The target, a response regulator receiver protein from Bacteroidales: MGDVIDDRPLILVAEDNASNYLLIEILLKHTYRLIHAQNGREAVAFFQSHHPQLILMDIKMPEMNGYEATSEIRKSSADIPIIAVTAYAFTEDEKRILENGFNGYLSKPIKAQTLLQKIKEFLN

The starting design, a 79-residue minibinder with three helices: SEAERERVAAQIEELVVALNRLIAVIDEKGLTEAIEREVERTLRKAFGLIKKFGQDEYYEDIRRYRERFEKKKEAAAAQ

Co-folded model of the target and the binder:
Amino acid sequence: MGDVIDDRPLILVAEDNASNYLLIEILLKHTYRLIHAQNGREAVAFFQSHHPQLILMDIKMPEMNGYEATSEIRKSSADIPIIAVTAYAFTEDEKRILENGFNGYLSKPIKAQTLLQKIKEFLN
Amino acid sequence: SEAERERVAAQIEELVVALNRLIAVIDEKGLTEAIEREVERTLRKAFGLIKKFGQDEYYEDIRRYRERFEKKKEAAAAQ
């Protein structure tokens, strides 16, 4: 156990819906290490305590939404890639997302190849 | 073959996406006989691919969707 180093990138997934998280987990867990935040408050806390290399941030979450969580994270990190995950994915939403500290976005429903390709765009 | 295993893995991942969408439809609109048949067909195809091509890393993932579906069937029966 101490001889095995898991050097795969750590991705923080902020998602309050268990079914959506299960899908993301299955698609990513063979390539990346994952940590799951169930709301924006946990996302900020886990960012501070675990130092992930990328964040998948659902926009709509209870207590603290994705915009609020991203705003908090940007107070201490301008550079970490944050990809918004949203049900709405066109012209007006894209502009708002990119103006609010996100580096990119993915639309729901999540597609395997699009998810993997977007993450690779921001890692290595 | 390795190329064959990669193609099958992509197929299984597409079936996982389909299962996730079907579960979401059940949550939004309820369970119907048509949705039930489609979930069962999708599960059979996924388990079949796993067994035929030795894709054991996906077995637990597909089993988790089967368990969630069974719970939704139980909830529908209680209505």
């Amino acid at each position: 156990m101490g001889d095995v180093i898991d050097d795969r990138p750590l991705i923080l997934v902020a998602e309050d819906n268990a079914s959506n998280y299960l899908l993301i987990e299955i698609l990513l867990k063979h390539t990346y290490r994952l940590i799951h935040a169930q709301n924006g408050r946990e996302a900020v806390a886990f960012f501070q305590s675990h130092h992930p290399q990328l964040i998948l941030m659902d926009i709509k979450m209870p207590e603290m939404n994705g915009y609020e969580a991203t705003s908090e994270i940007r107070k201490s990190s301008a550079d970490i890639p944050i990809i918004a995950v949203t049900a709405y994915a066109f012209t007006e939403d894209e502009k708002r997302i990119l103006e609010n500290g996100f580096n990119g976005y993915l639309s729901k429903p999540i597609k395997a190849q699009t998810l993997l390709q977007k993450i690779k765009e921001f890692l290595n | 073959s390795e190329a064959e295993r990669e193609r099958v893995a992509a197929q299984i991942e597409e079936l996982v996406v389909a299962l996730n969408r079907l579960i979401a439809v059940i949550d939004e609109k309820g369970l119907t006989e048509a949705i039930e048949r489609e979930v069962e067909r999708t599960l059979r195809k996924a388990f079949g691919l796993i067994k035929k091509f030795g894709q054991d890393e996906y077995y637990e993932d597909i089993r988790r969707y089967r368990e969630r579906f069974e719970k939704k069937k139980e909830a529908a029966a209680a209505q």

The site is mostly helical. Target Leu22, Leu23, Ile26 and Leu27 offer a hydrophobic surface, with Asn17, Ala18, Ser19 and Asn20 toward one end and the charged Glu25 and Lys29 toward the other. A loop adds Pro109, Ile110 and Lys111.

All structures and outcomes here are computed, from models judged at the interface, and none is measured. Each step is compared with the reference, the best design so far, which at first is the starting sequence.

The first step is E67A, in binder helix 3. The reference has no reliable placement on the target, so neither Glu67 nor any other residue can be assigned contacts. The swap is predicted to be tolerated, without a gain, and is not kept. Ala67 has no consistent partner, which suggests that little depends on this side chain.

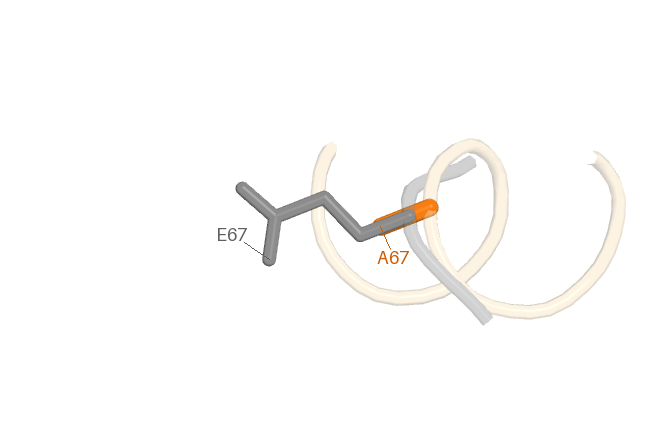
E67A, with the old side chain gray and the new one orange; target residues, blue in close-ups, are too distant to appear. The close-ups each come from a single predicted structure, whose polar contacts are dashed; a bond that most other predictions lack is treated as absent in the text.

Q55L/Y65F/E70K makes a binder loop residue hydrophobic and, in helix 3, removes a hydroxyl and reverses a charge. Together these are expected neither to help nor to hurt, so the reference stands. Docking remains uncertain, and opposing effects could be cancelling.

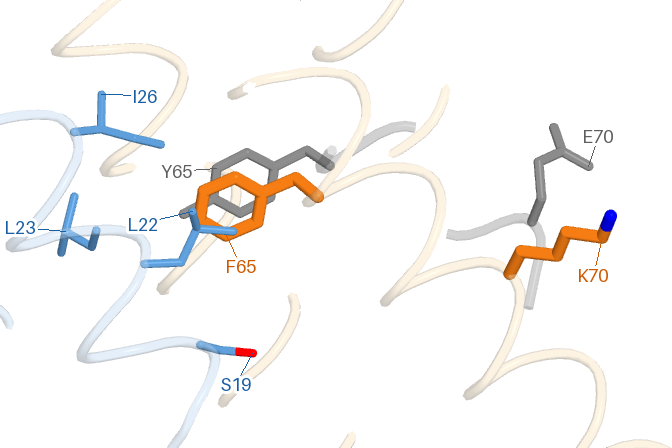
Y65F and E70K, with target Ser19, Leu22, Leu23 and Ile26.

R68Y exchanges a flexible cation in helix 3 for an aromatic ring. This is predicted to be damaging. The variant has no dependable pose from which to read a cause.

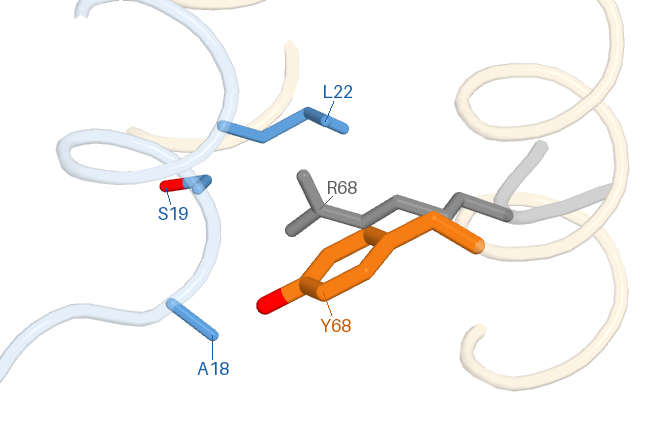
R68Y, with target Ala18, Ser19 and Leu22.

A75E adds an acid near the end of helix 3. The predicted effect is neutral, and the swap is set aside. The pose is still unresolved, though both residues generally sit comfortably in helices.

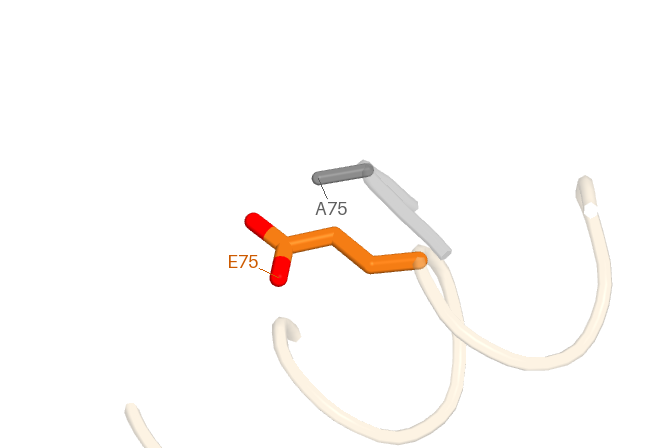
A75E, with no target residue close enough to draw.

E13Q/D61F/Y65F neutralizes an acid in helix 1 and places two phenylalanines a turn apart in helix 3. The combination is expected to hurt. The added hydrophobic surface brings no settled interface, and no single swap can be blamed.

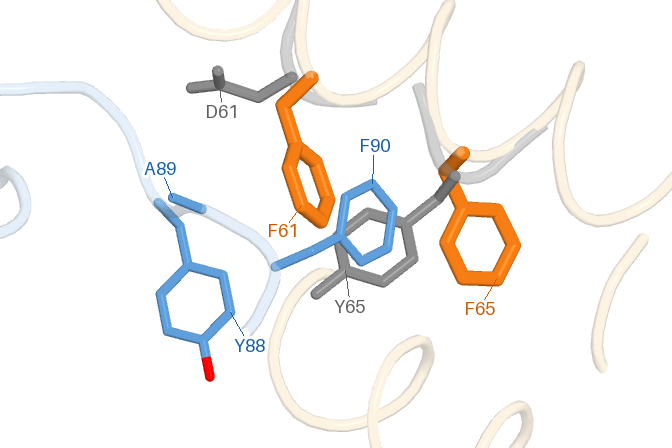
D61F and Y65F, with target Tyr88, Ala89 and Phe90 and the old binder overlaid on the new pose.

In helix 2, T42R replaces a small branched residue with a long, charged one. It is predicted to be tolerated but offers no advantage, and the binder's placement stays unclear.

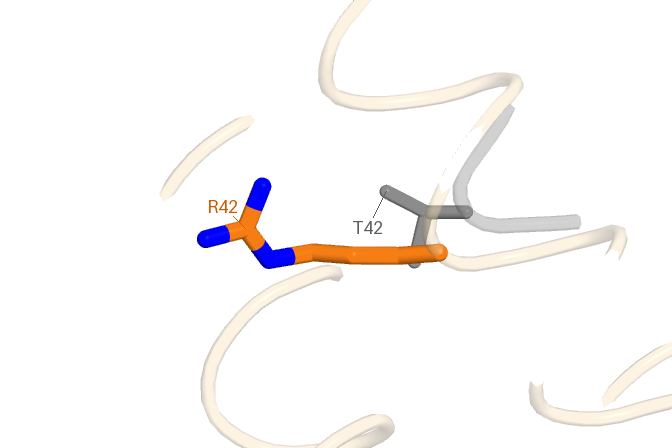
T42R, with no target residue in range.

V17A/Y65F/E67A trims one side chain in helix 1 and two in helix 3. The set is predicted to be damaging, with no trustworthy contacts to explain why. Both helix 3 swaps have appeared in neutral steps, which casts suspicion on V17A without isolating it.

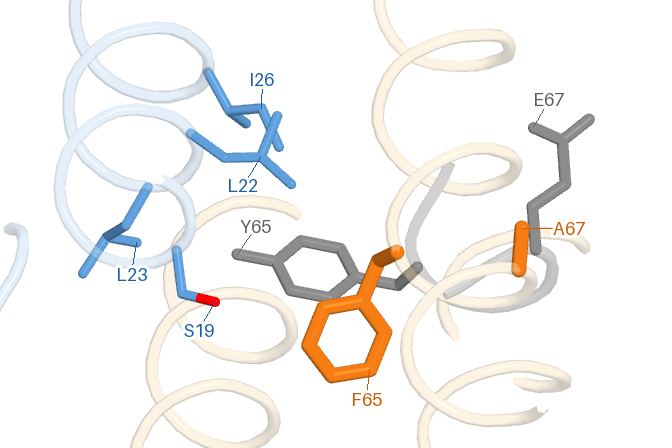
Y65F and E67A, with target Ser19, Leu22, Leu23 and Ile26.

R64F puts a nonpolar ring in place of a helix 3 arginine. It is expected to hurt. Phenylalanine cannot form salt bridges, but without a defined pose the lost charge is only a possible cause.

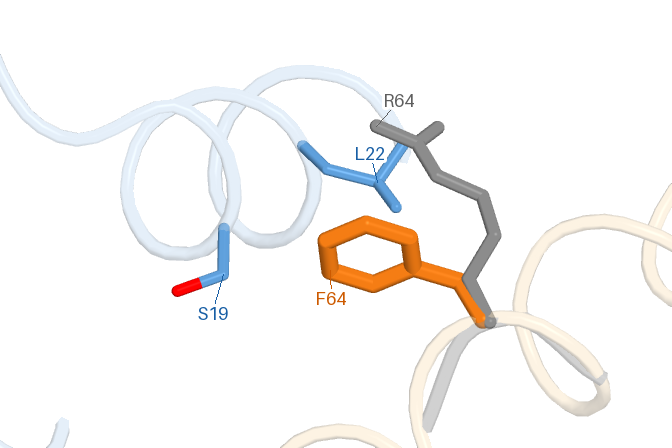
R64F, with target Ser19 and Leu22 and the old binder overlaid on the new pose.

N20L replaces an amide in binder helix 1 with a hydrocarbon of similar size. The prediction is that this is damaging. No contacts can be trusted, although the similarity in size hints that polarity matters here.

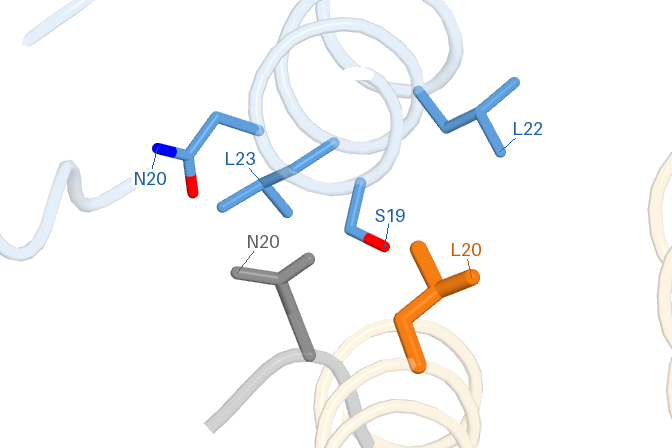
Binder swap N20L, with target Ser19, Asn20, Leu22 and Leu23.

E57F/D61L/Y65K rewrites three successive turns of helix 3, making two acids hydrophobic and an aromatic residue cationic. These swaps are expected to hurt as a group. The complex remains ill defined, and their effects cannot be separated.

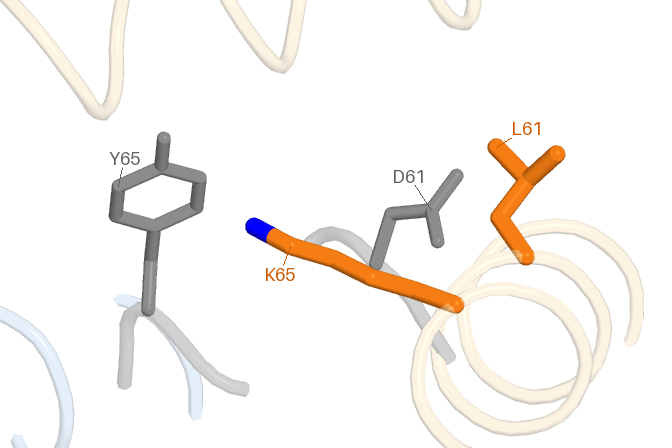
Y65K and D61L, with the old binder overlaid on the new pose and no target residue nearby.

Along one face of helix 1, E13K/V17S/N20E reverses a charge, makes a valine position polar and introduces an acid. The result is predicted to be damaging, and the uncertain docking offers no explanation.

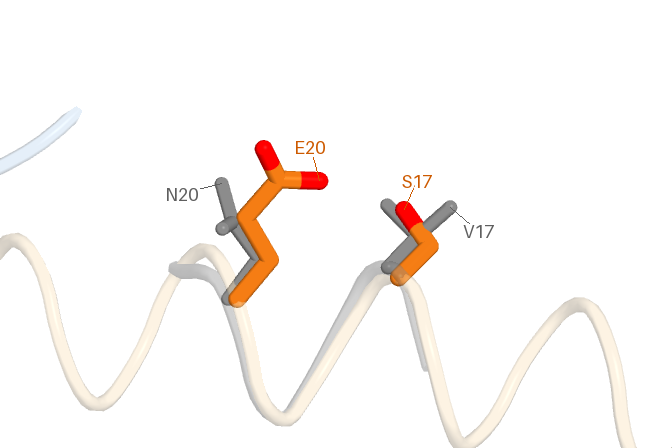
N20E and V17S, with the old binder overlaid on the new pose and no target residue in range.

V17T/E57M/D61V adds a hydroxyl in helix 1 and removes two acids from helix 3. This is expected to hurt, and the starting design remains the reference. No firm pose emerges. Each variant that makes binder Asp61 hydrophobic has lost ground, though always alongside other swaps.

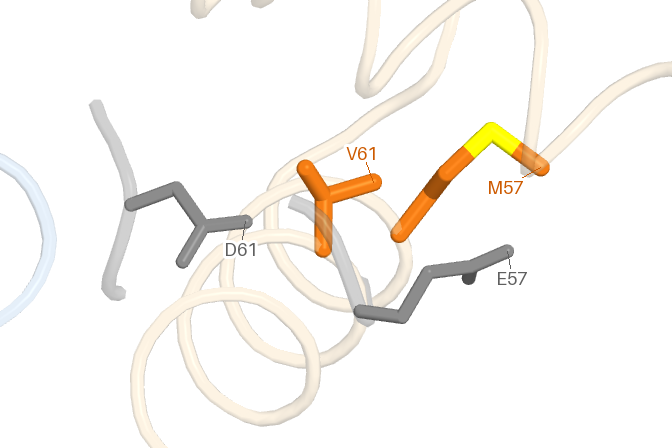
D61V and E57M, with the old binder overlaid on the new pose and no target residue drawn.

L31V/I35Q/Q55L shortens one loop residue, makes a helix 2 position polar and puts leucine in another loop. None of the old residues has an assignable target contact. The set is predicted to be advantageous and becomes the reference. The binder now takes a definite position, yet Val31, Gln35 and Leu55 make no lasting contact with the target. The benefit may be indirect, perhaps through the arrangement of the helices, and cannot be credited to one swap.

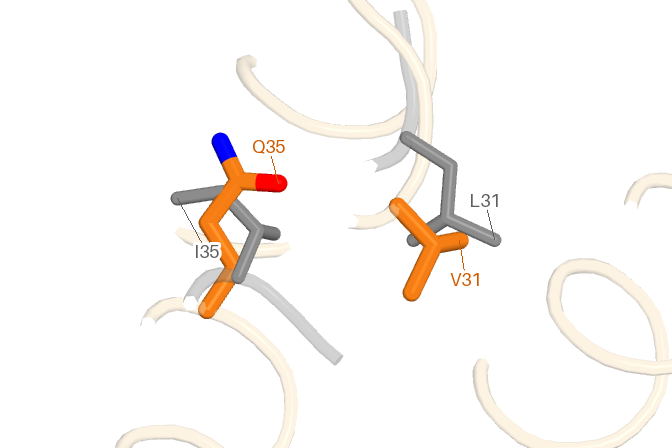
L31V and I35Q, with no target residue close enough to draw.

K52A shortens a helix 2 lysine that has no regular partner on the target. The swap is predicted to be tolerated, with no gain, and is not carried forward. Ala52 likewise stays out of the interface. Elsewhere, binder Arg64 comes to rest against target Leu22, apparently to little effect.

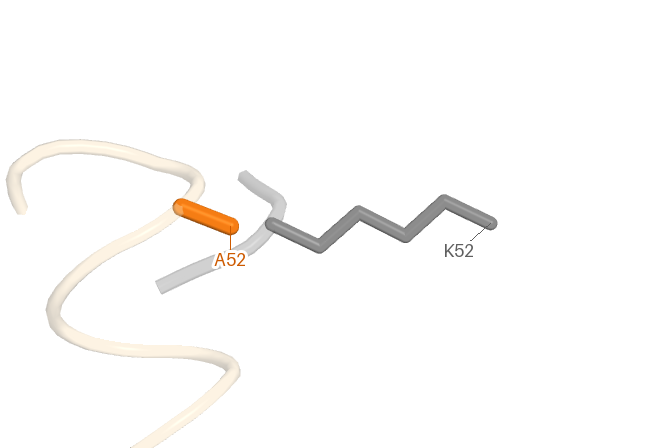
K52A, with no target residue nearby.

R68I replaces a helix 3 arginine that hydrogen-bonds to target Ser19 and lies against Leu22. It is predicted to be strongly advantageous, and this variant becomes the reference. Ile68 nestles against target Ala18 and Ser19. Helix 1 also gains contacts: binder Val16 meets target Leu23, binder Ile23 meets target Ser19, and binder Asn20 hydrogen-bonds to the target's own Asn20. A compact hydrophobic residue probably fits beside the small target side chains and lets both helices seat closely, outweighing the lost hydrogen bond. That would also fit the setback with the bulkier tyrosine, although that swap belongs to the starting background.

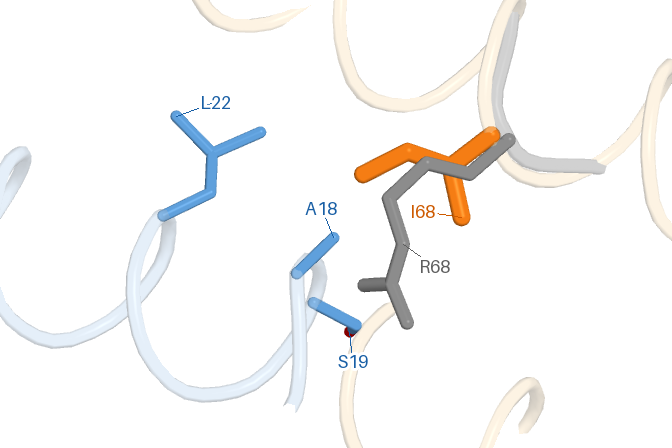
R68I, with target Ala18, Ser19 and Leu22 and the old binder overlaid on the new pose.

D27N/E28K/Y65F alters two acids in helix 1 and a tyrosine in helix 3. Binder Asp27 only grazes target Asn17, and Glu28 has no consistent partner. Binder Tyr65 lies against target Ser19, Leu22 and Ile26 and hydrogen-bonds to the backbone of Ser19 and Leu23. The combination is expected to hurt and is not kept. Asn27 and Lys28 remain just as peripheral, while Phe65 keeps the packing and extends it to target Leu23 but loses the backbone hydrogen bonds. Binder Asp61 also ends up near the like-charged target Glu25. The missing hydroxyl and this repulsion are plausible causes, though the charge changes in helix 1 may contribute.

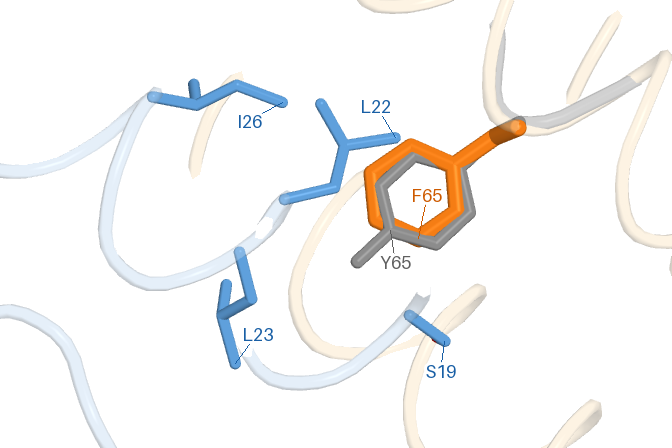
Y65F, with target Ser19, Leu22, Leu23 and Ile26.

The best design overall carries L31V/I35Q/Q55L/R68I and is predicted to be far better than the start, with a confidently modelled interface: SEAERERVAAQIEELVVALNRLIAVIDEKGVTEAQEREVERTLRKAFGLIKKFGLDEYYEDIRRYREIFEKKKEAAAAQ

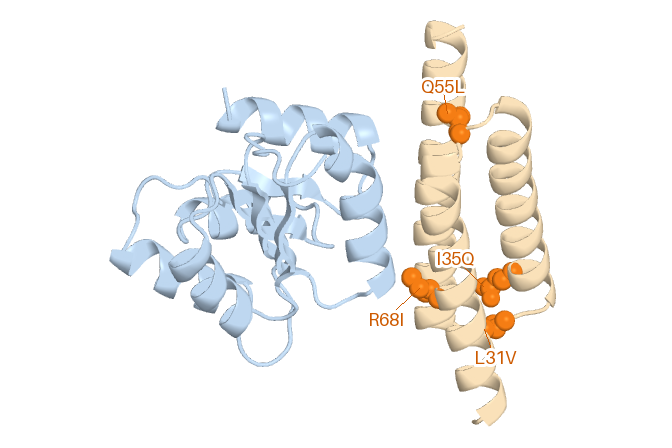
The final complex, with the target pale blue, the binder pale orange and the side chains that differ from the start as orange spheres.

The predictions favor a binder that covers the target's hydrophobic patch with helices 1 and 3. Binder Val16 lies against target Leu23 and Ile26, and binder Tyr58 against Ile26. Binder Ile23 and Ile68 both meet target Ser19, with Ile68 also covering Ala18. A compact aliphatic side chain at position 68 is the clearest preference shown by a single swap.

Polar groups complete the fit. Binder Asn20 hydrogen-bonds to target Ser19 and Asn20, and binder Tyr65 combines ring packing with bonds to the target backbone, which argues for keeping the amide and the phenol. Binder Asp61 and Arg64 form salt bridges with target Lys29 and Glu25, respectively, suggesting an acid at 61 and a base at 64. Binder Glu13 and Arg21 extend the packing to target Leu27 and Pro109. Away from the interface, Val31, Gln35 and Leu55 are favored as a set.

The predictions disfavor tyrosine at binder position 68, phenylalanine at 64 and leucine at 20, each tried alone before the binder has a settled pose. Removing the Asp61 charge or the Tyr65 hydroxyl also looks risky, though that evidence comes only from combined swaps. Added hydrophobicity is favored where its shape fits and these polar partners stay in place.